# Mutating an antibody Fv against a PAAR domain protein

The target is a zinc-binding Pro-Ala-Ala-Arg (PAAR) domain protein from an unclassified Duganella: MKNSKGLGVIRLGDQTTHGGKVISGQPSLKALGKTVAVEGDLTMCPQCKGTFPIQVASSDRHHHGKAVAYDGDKAACGARLISSI

The starting binder is an antibody Fv, numbered sequentially along each chain: VH: QVQLLESGGKLVKPGGSLRLSCAASGFTLSDHEMIWIRQAPGKGLEWISYINADGNQKIYADSLMGRFTISRDNAKNSLYLQMNSLRTEDTAVYYCAREKVLQLGYLPYVFVTDHWGQGTLVTVSS VL: DIVMTQSPLSLPVTPGEPASISCRSSQSLLPHGLKIKVEWYLQKPGQSPQLLIYLNSNRFSGVPDRFSGSGSGTDFTLKISRVEAEDAGVYYCMQFSNGKMTFGGGTKVEIK

A model of the two together, with the target as the first chain:
């Protein structure tokens, strides 16, 4: 699942540029067998030593009113999300 | 048993350079973020620097003004601090310390500094 | 940057008596929804620091239950309900924010 720019969706377990990972997602939405993350889903960050929600500036797709996250979207700590697909 | 052992501390003149080493044993260094902390004689603790597990993210205290470089060699289970343009106020015991993720049932992803080395003394004096 | 100010600087205590150590931050720590990222350390004479309390109030593994941490906003406290001889040393509070650790100036606990 990719957006109009060819960027992959963010899924549970995907990494961040701060060495963190996505730790929550939407159970009813999957891409290639893994749970997809949306705005407000959580990341953990070892650099910032905490848990930080995903912030989506704009998105081609929404799930239950929340923007789906794609490669390059940010967590609240400033880390960028890295899609595994 | 987890151990951290700092070495390389010695007397150096102002303007000099020195490289400190921190040898880890009893655990795999590449699983942990690492920090350097210093303590001037008779003074409190001052955080110096942070390095992530992969070594590609580094943070420094502003007071260092770019004079120190943290690095790691995960294959040798070792952490380093390169200190340049040393000043008398850099005189301190330098500790390496590891960070650990606590996976408590009710506290997701808690980060603590759980183990400190014994320290190595750096003296900067004419 | 946040400054952590400890008091007292020195605290002589009779064994078996309680002790209380204060740490004040220059800014309010931790808004709602997040845990307070305050830690307490003990540096015994001739030793490196050891972790006592993390996230303001949680005892680290192996720390006796006579140690407790509390506080909010700008005011944080470490309490020792019954001081023992092995508790002598310098206690430091620490806060973490913006990728940086900041320590208090230390409180020396002495056993009379």
């Amino acid at each position: 699942m990719k957006n109009s720019k060819g960027l992959g969706v963010i899924r549970l377990g995907d990494q961040t540029t701060h060495g963190g990972k996505v730790i929550s997602g939407q159970p009813s939405l999957k891409a290639l067998g893994k749970t997809v993350a949306v705005e407000g889903d959580l990341t953990m960050c070892p650099q910032c030593k905490g848990t930080f929600p995903i912030q989506v500036a704009s998105s081609d797709r929404h799930h239950h009113g929340k923007a789906v996250a794609y490669d390059g979207d940010k967590a609240a700590c400033g880390a960028r999300l890295i899609s595994s697909i | 048993q987890v151990q951290l052992l700092e070495s390389g501390g010695k007397l150096v003149k102002p303007g000099g350079s020195l490289r400190l080493s921190c040898a880890a044993s009893g655990f795999t260094l590449s699983d942990h973020e690492m920090i350097w902390i210093r303590q001037a004689p008779g003074k409190g603790l001052e955080w110096i620097s942070y390095i992530n597990a992969d070594g590609n993210q580094k943070i420094y205290a502003d007071s260092l003004m770019g004079r120190f470089t943290i690095s790691r060699d995960n294959a040798k289970n070792s952490l380093y601090l390169q200190m340049n343009s040393l000043r008398t106020e850099d005189t301190a015991v330098y500790y390496c310390a590891r960070e650990k993720v606590l996976q408590l049932g009710y506290l997701p992803y808690v980060f603590v500094t759980d183990h400190w080395g014994q320290g190595t003394l750096v003296t900067v004096s004419s | 940057d946040i400054v952590m100010t400890q008091s007292p600087l020195s605290l002589p205590v009779t064994p078996g008596e309680p002790a209380s150590i204060s740490c004040r931050s220059s800014q309010s720590l931790l808004p709602h929804g997040l845990k307070i990222k305050v830690e307490w350390y003990l540096q015994k004479p001739g030793q490196s620091p050891q972790l006592l309390i993390y996230l303001n109030s949680n005892r680290f593994s192996g720390v006796p239950d006579r140690f407790s941490g509390s506080g909010s906003g700008t005011d944080f406290t470490l309490k020792i309900s019954r001081v023992e001889a092995e508790d002598a040393g310098v206690y430091y509070c620490m806060q973490f924010s913006n990728g940086k650790m900041t320590f208090g100036g230390g409180t020396k606990v002495e056993i009379k």

The site centres on the target's Met44 to Lys49, where a loop presents Pro46, Gln47 and Cys48, and extends to Thr17, His18 and Ile23. The heavy chain supplies most of the initial contacts, including a salt bridge from its Glu99 to the target's Lys49. All structures and changes in binding here come from computation, not experiment.

## 1. Heavy-chain Tyr50 to leucine

The first mutant has leucine in place of heavy-chain Tyr50, a CDR-H2 residue resting against the target's Gln47. Predicted affinity falls, and the starting design remains the current lead. The complex cannot be modelled reliably; leucine may be a poor substitute for a flat ring beside the glutamine amide.

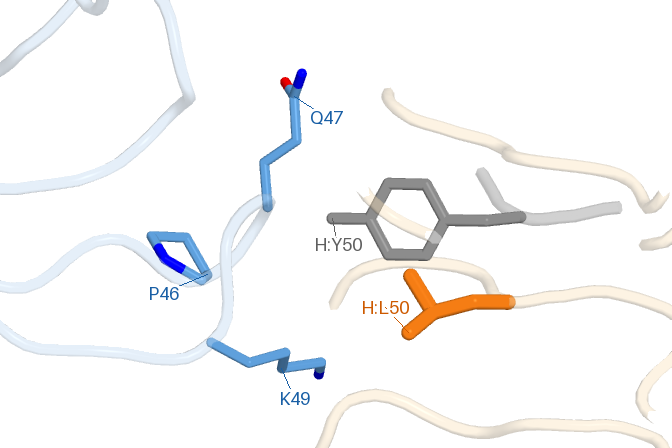
Leucine replacing heavy-chain Tyr50 near Pro46, Gln47 and Lys49, with the old side chain gray, the new one orange and target residues blue. Here and below, any dashes link polar atoms that lie close in one sampled model; the text goes by what most predictions agree on, which may be fewer bonds.

## 2. Light-chain Lys37 to arginine

In CDR-L1, light-chain Lys37 hydrogen-bonds to the backbone of the target's Lys49. With arginine in its place, the mutant ranks worse. Its position on the target is uncertain, but since the charge is unchanged, the broader guanidinium group may be what fits badly.

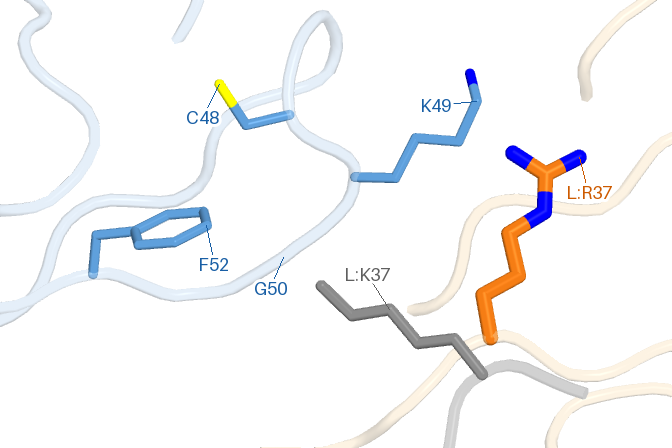
Arginine replacing light-chain Lys37, overlaid on the earlier pose near the target's Cys48, Lys49, Gly50 and Phe52.

## 3. Light-chain Phe96 to methionine

Methionine goes in place of light-chain Phe96, which lies in CDR-L3 against the target's Cys48 and Lys49. Computed binding goes down, and no dependable pose emerges. Both side chains are hydrophobic, so the ring's rigid shape may matter.

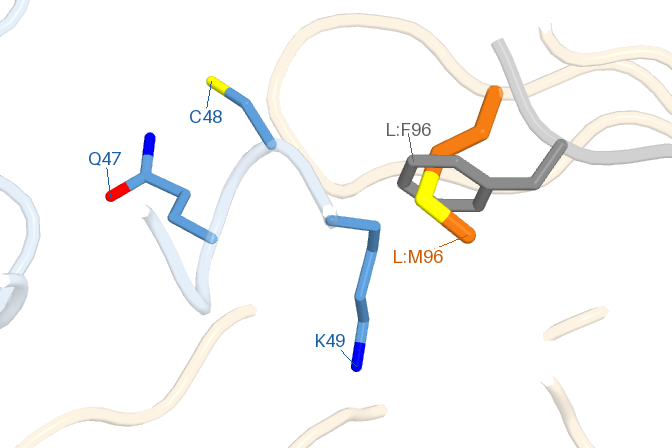
Methionine replacing light-chain Phe96 beside the target's Gln47, Cys48 and Lys49.

## 4. Heavy-chain Tyr109 to asparagine

Heavy-chain Tyr109, in CDR-H3, covers the target's Ile23 and Met44. Asparagine here is expected to hurt. The binding mode becomes unclear, plausibly because a small polar amide cannot cover this hydrophobic patch.

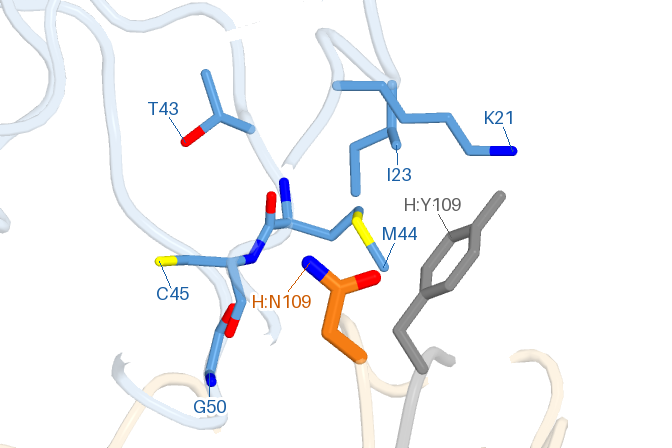
Asparagine replacing heavy-chain Tyr109, overlaid on the earlier pose near target residues including Ile23 and Met44.

## 5. Light-chain Pro31 to arginine

This mutant carries arginine in place of light-chain Pro31, a CDR-L1 residue without lasting target contact. The modelled interaction gets stronger, making it the current lead.

Arg31 makes no lasting contact either. Instead, light-chain His32 now meets the target's Cys77, heavy-chain Pro108 meets Thr51, and heavy-chain Thr113 hydrogen-bonds to Lys49. The effect appears indirect: removing proline's backbone constraint may let the loop and its neighbours settle differently.

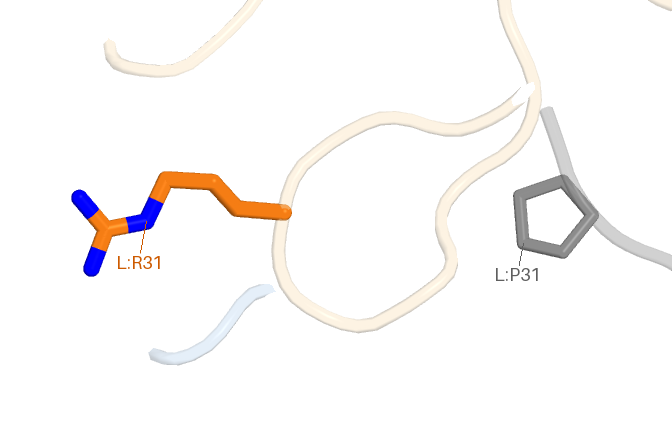
Arginine replacing light-chain Pro31, with the old binder overlaid on the new pose and no target residue close enough to draw.

## 6. Light-chain Phe96 to tyrosine

In the current lead, light-chain Phe96 touches the target's Gln47 and Lys49. Tyrosine in its place leaves predicted affinity about level, and is not kept. The ring still meets Lys49 but leaves Gln47, while heavy-chain Leu107 loses touch with Ile23. The added hydroxyl seems tolerated without benefit.

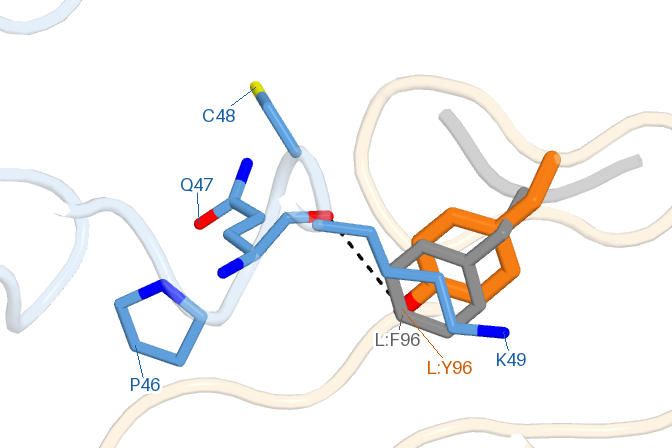
Tyrosine replacing light-chain Phe96 beside the target's Pro46 to Lys49.

## 7. Light-chain Phe96 to lysine

Next, lysine takes the place of the same ring beside the target's Gln47 and Lys49. The mutant ranks far worse and cannot be placed with confidence. It probably suffers both from losing the ring and from bringing a positive charge close to Lys49.

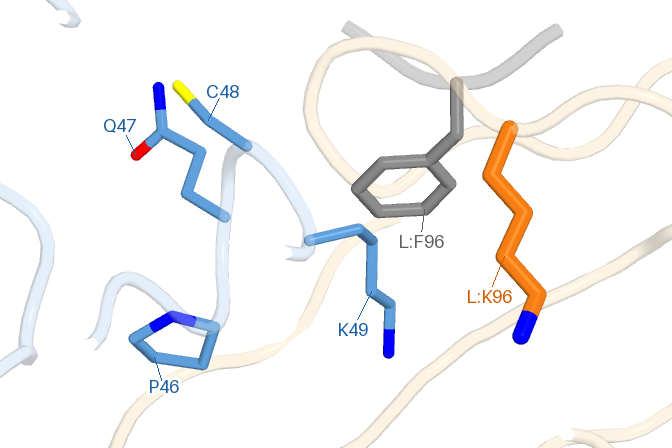
Lysine replacing light-chain Phe96 near the target's Pro46 to Lys49.

## 8. Heavy-chain Val112 to tyrosine

Heavy-chain Val112, in CDR-H3, only grazes the target's Lys49. With tyrosine here, computed binding goes down sharply. There is no trustworthy structure to inspect, though the larger side chain may crowd the residues around that lysine.

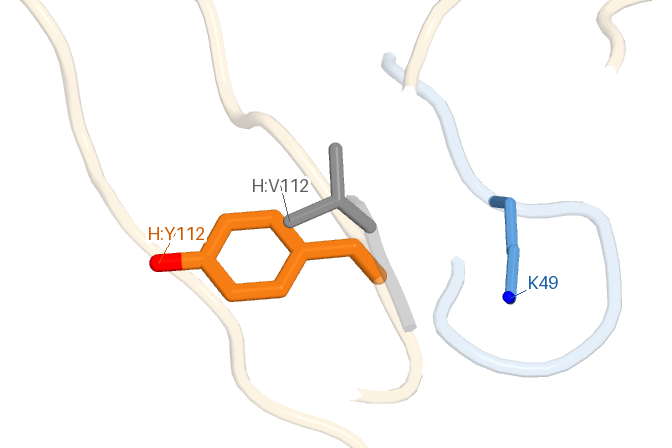
Tyrosine replacing heavy-chain Val112 near the target's Lys49.

## 9. Light-chain Gly99 to leucine

The mutation puts leucine in place of light-chain Gly99, whose CDR-L3 backbone hydrogen-bonds to the backbone of the target's Gln47. Predicted affinity falls steeply, and the pose is unresolved. Glycine may allow a close approach or backbone shape that leucine cannot.

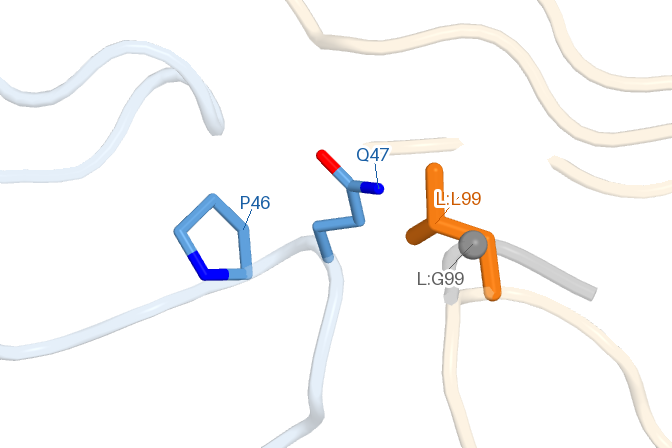
Leucine replacing light-chain Gly99 near the target's Pro46 and Gln47.

## 10. Heavy-chain Ile59 to serine

Heavy-chain Ile59 leans on the target's Gln47 from CDR-H2. Serine in its place makes the modelled interaction much weaker. No convincing arrangement is found, and serine is probably too small and polar to support the glutamine in the same way.

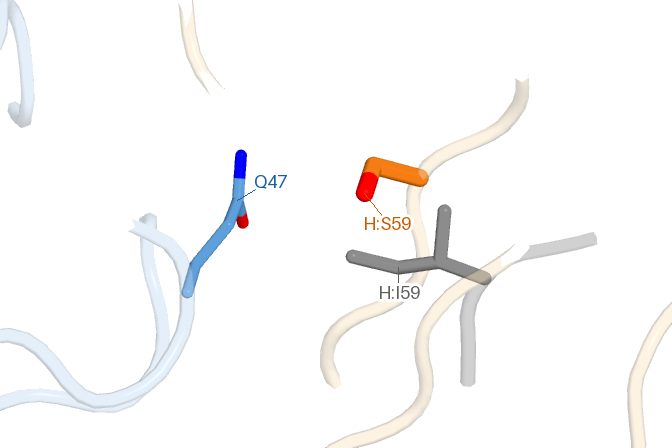
Serine replacing heavy-chain Ile59 next to the target's Gln47.

## 11. Heavy-chain Leu107 to arginine

Arginine is tried in place of heavy-chain Leu107, a CDR-H3 residue touching the target's Ile23 and Leu42. The ranking is essentially unchanged, so the current lead stays. Arg107 has no persistent contact, and heavy-chain Thr113 loses its hydrogen bond to Lys49. Neither interaction appears to contribute much.

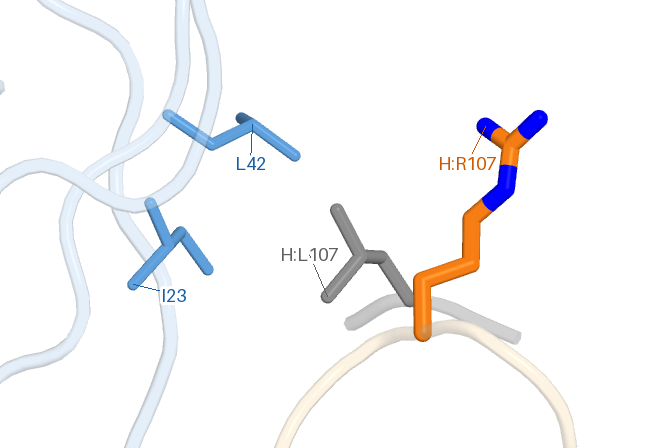
Arginine replacing heavy-chain Leu107 near the target's Ile23 and Leu42.

## 12. Heavy-chain Pro108 to tyrosine

Heavy-chain Pro108 sits against the target's Thr51, and this mutant has tyrosine in its place. Predicted affinity rises greatly, and the mutation joins light-chain Arg31 in the current lead.

Tyr108 itself only brushes Thr51. However, heavy-chain Tyr109 and Phe111 gain backbone-to-backbone hydrogen bonds with Thr51 and Lys49 respectively, while Phe111 gives up contact with Gly50. Removing proline likely frees CDR-H3 to align with this target strand, which may matter more than the new ring.

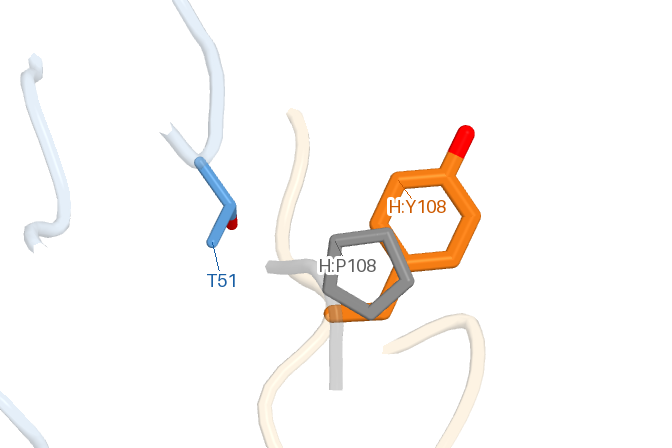
Tyrosine replacing heavy-chain Pro108 beside the target's Thr51.

## 13. Light-chain Leu34 to tyrosine

In CDR-L1, light-chain Leu34 nestles against the target's Phe52 and Cys77. Tyrosine in its place is expected to hurt, and is dropped. It keeps Phe52 but trades Cys77 for Ala76, and heavy-chain Gln57 gains a hydrogen bond to Gln47. The contacts give no clear explanation, although the compact leucine may fit this hydrophobic surface better.

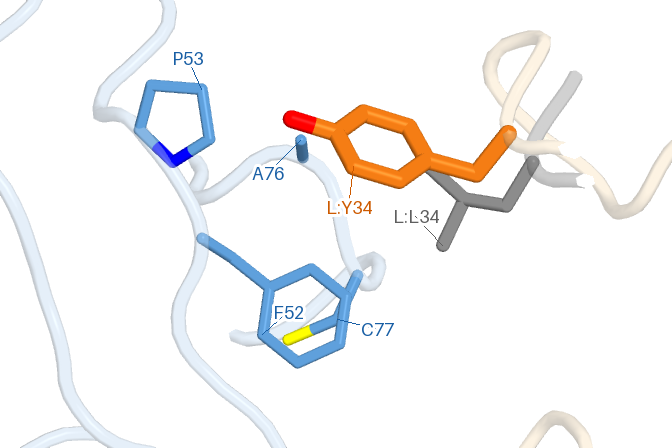
Tyrosine replacing light-chain Leu34 near the target's Phe52, Pro53, Ala76 and Cys77.

## 14. Heavy-chain Phe111 to tryptophan

Here tryptophan stands in place of heavy-chain Phe111, which spans the target's Met44, Cys45, Pro46 and Lys49 and bonds to the Lys49 backbone. Computed binding goes up, and this mutant becomes the current lead. Trp111 retains all those interactions and also reaches Gly50. The larger ring probably covers the centre of the site more fully.

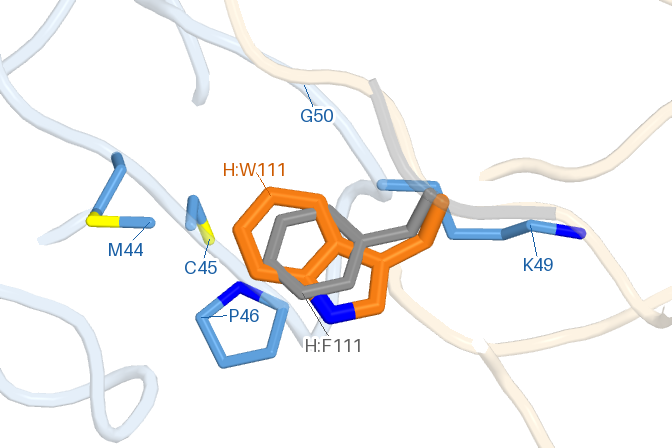
Tryptophan replacing heavy-chain Phe111 against the target's Met44, Cys45, Pro46, Lys49 and Gly50.

## 15. Heavy-chain Glu33 to tyrosine

Heavy-chain Glu33 contacts the target's Pro46 from CDR-H1. The mutant with tyrosine here ranks much worse. Yet Tyr33 still touches Pro46, and heavy-chain Tyr50 gains hydrogen bonds to the backbone of Pro46 and Gln47. These contacts do not account for the loss; added bulk or the missing negative charge could be responsible.

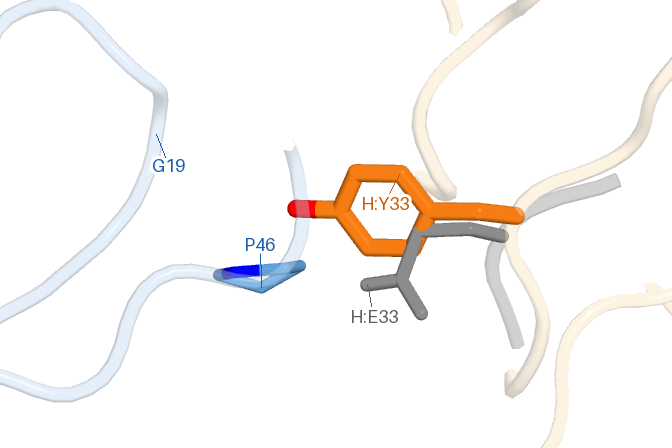
Tyrosine replacing heavy-chain Glu33 near the target's Gly19 and Pro46.

## 16. Heavy-chain Thr113 to histidine

Histidine goes in place of heavy-chain Thr113, a CDR-H3 residue now only marginally in contact with the target's Lys49. The modelled interaction gets far weaker.

His113 does not hold onto the target. Light-chain His32 picks up Phe52, but heavy-chain Gln57 loses His18 and its hydrogen bond to the Gly19 backbone, and heavy-chain Tyr109 loses its backbone pairing with Thr51. Such scattered changes suggest that the bulkier residue shifts how the binder sits.

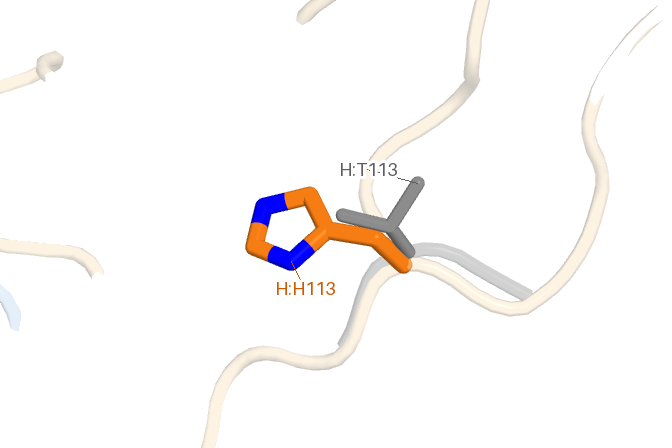
Histidine replacing heavy-chain Thr113, with the old binder overlaid on the new pose and no target residue within drawing range.

## 17. Light-chain Phe96 to tryptophan

Light-chain Phe96 now lies against the target's Cys48 and Lys49. With tryptophan in its place, computed binding holds about steady, so phenylalanine stays. Trp96 keeps both contacts and adds a hydrogen bond to the Gln47 backbone, without evident gain. Taken with the tyrosine, methionine and lysine mutants, this suggests that an aromatic ring is what counts.

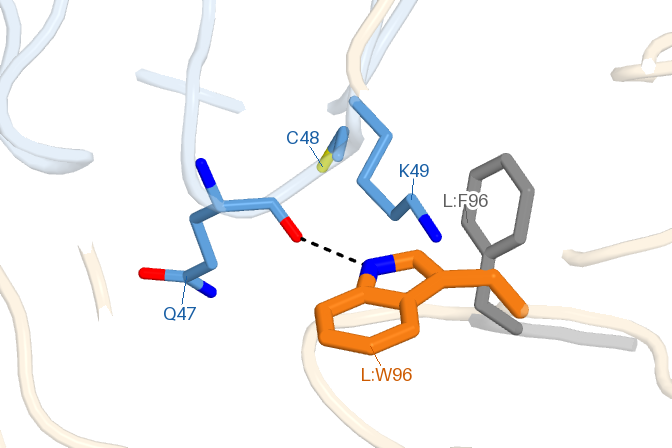
Tryptophan replacing light-chain Phe96 beside the target's Gln47, Cys48 and Lys49.

## The best design

Mutant 14 ranks best, far above the start, and its interface is predicted with confidence. It combines light-chain Arg31 with heavy-chain Tyr108 and Trp111.

Its sequence is: VH: QVQLLESGGKLVKPGGSLRLSCAASGFTLSDHEMIWIRQAPGKGLEWISYINADGNQKIYADSLMGRFTISRDNAKNSLYLQMNSLRTEDTAVYYCAREKVLQLGYLYYVWVTDHWGQGTLVTVSS VL: DIVMTQSPLSLPVTPGEPASISCRSSQSLLRHGLKIKVEWYLQKPGQSPQLLIYLNSNRFSGVPDRFSGSGSGTDFTLKISRVEAEDAGVYYCMQFSNGKMTFGGGTKVEIK

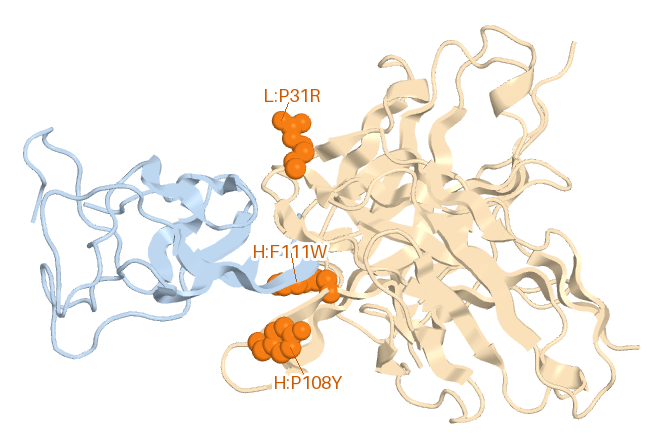
The whole final complex, with the target pale blue, the binder pale orange and side chains that differ from the start as orange spheres.

## What the target wants

The predictions favor aromatic side chains around the target's Met44 to Gly50: tryptophan at heavy-chain 111, tyrosine at heavy-chain 109 over Ile23 and Met44, and a ring at light-chain 96. The target's Lys49 is held by salt bridges from heavy-chain Glu99 and light-chain Glu39, neither of which is mutated here.

Backbone fit also appears important. Replacing heavy-chain Pro108 and light-chain Pro31 is favored, apparently through neighbouring residues, with CDR-H3 pairing against the target's Lys49 and Thr51. Around the target's Pro46 and Gln47, the predictions favor keeping heavy-chain Glu33, Tyr50 and Ile59 and light-chain Gly99. Light-chain Leu34 suits the Phe52 and Cys77 patch, whereas heavy-chain Leu107 seems dispensable.

They disfavor lysine or methionine at light-chain 96, arginine at light-chain 37, small polar residues at heavy-chain 59 or 109, and added bulk at heavy-chain 112 and 113 or light-chain 99. An extra hydrogen bond alone does not reliably raise predicted affinity.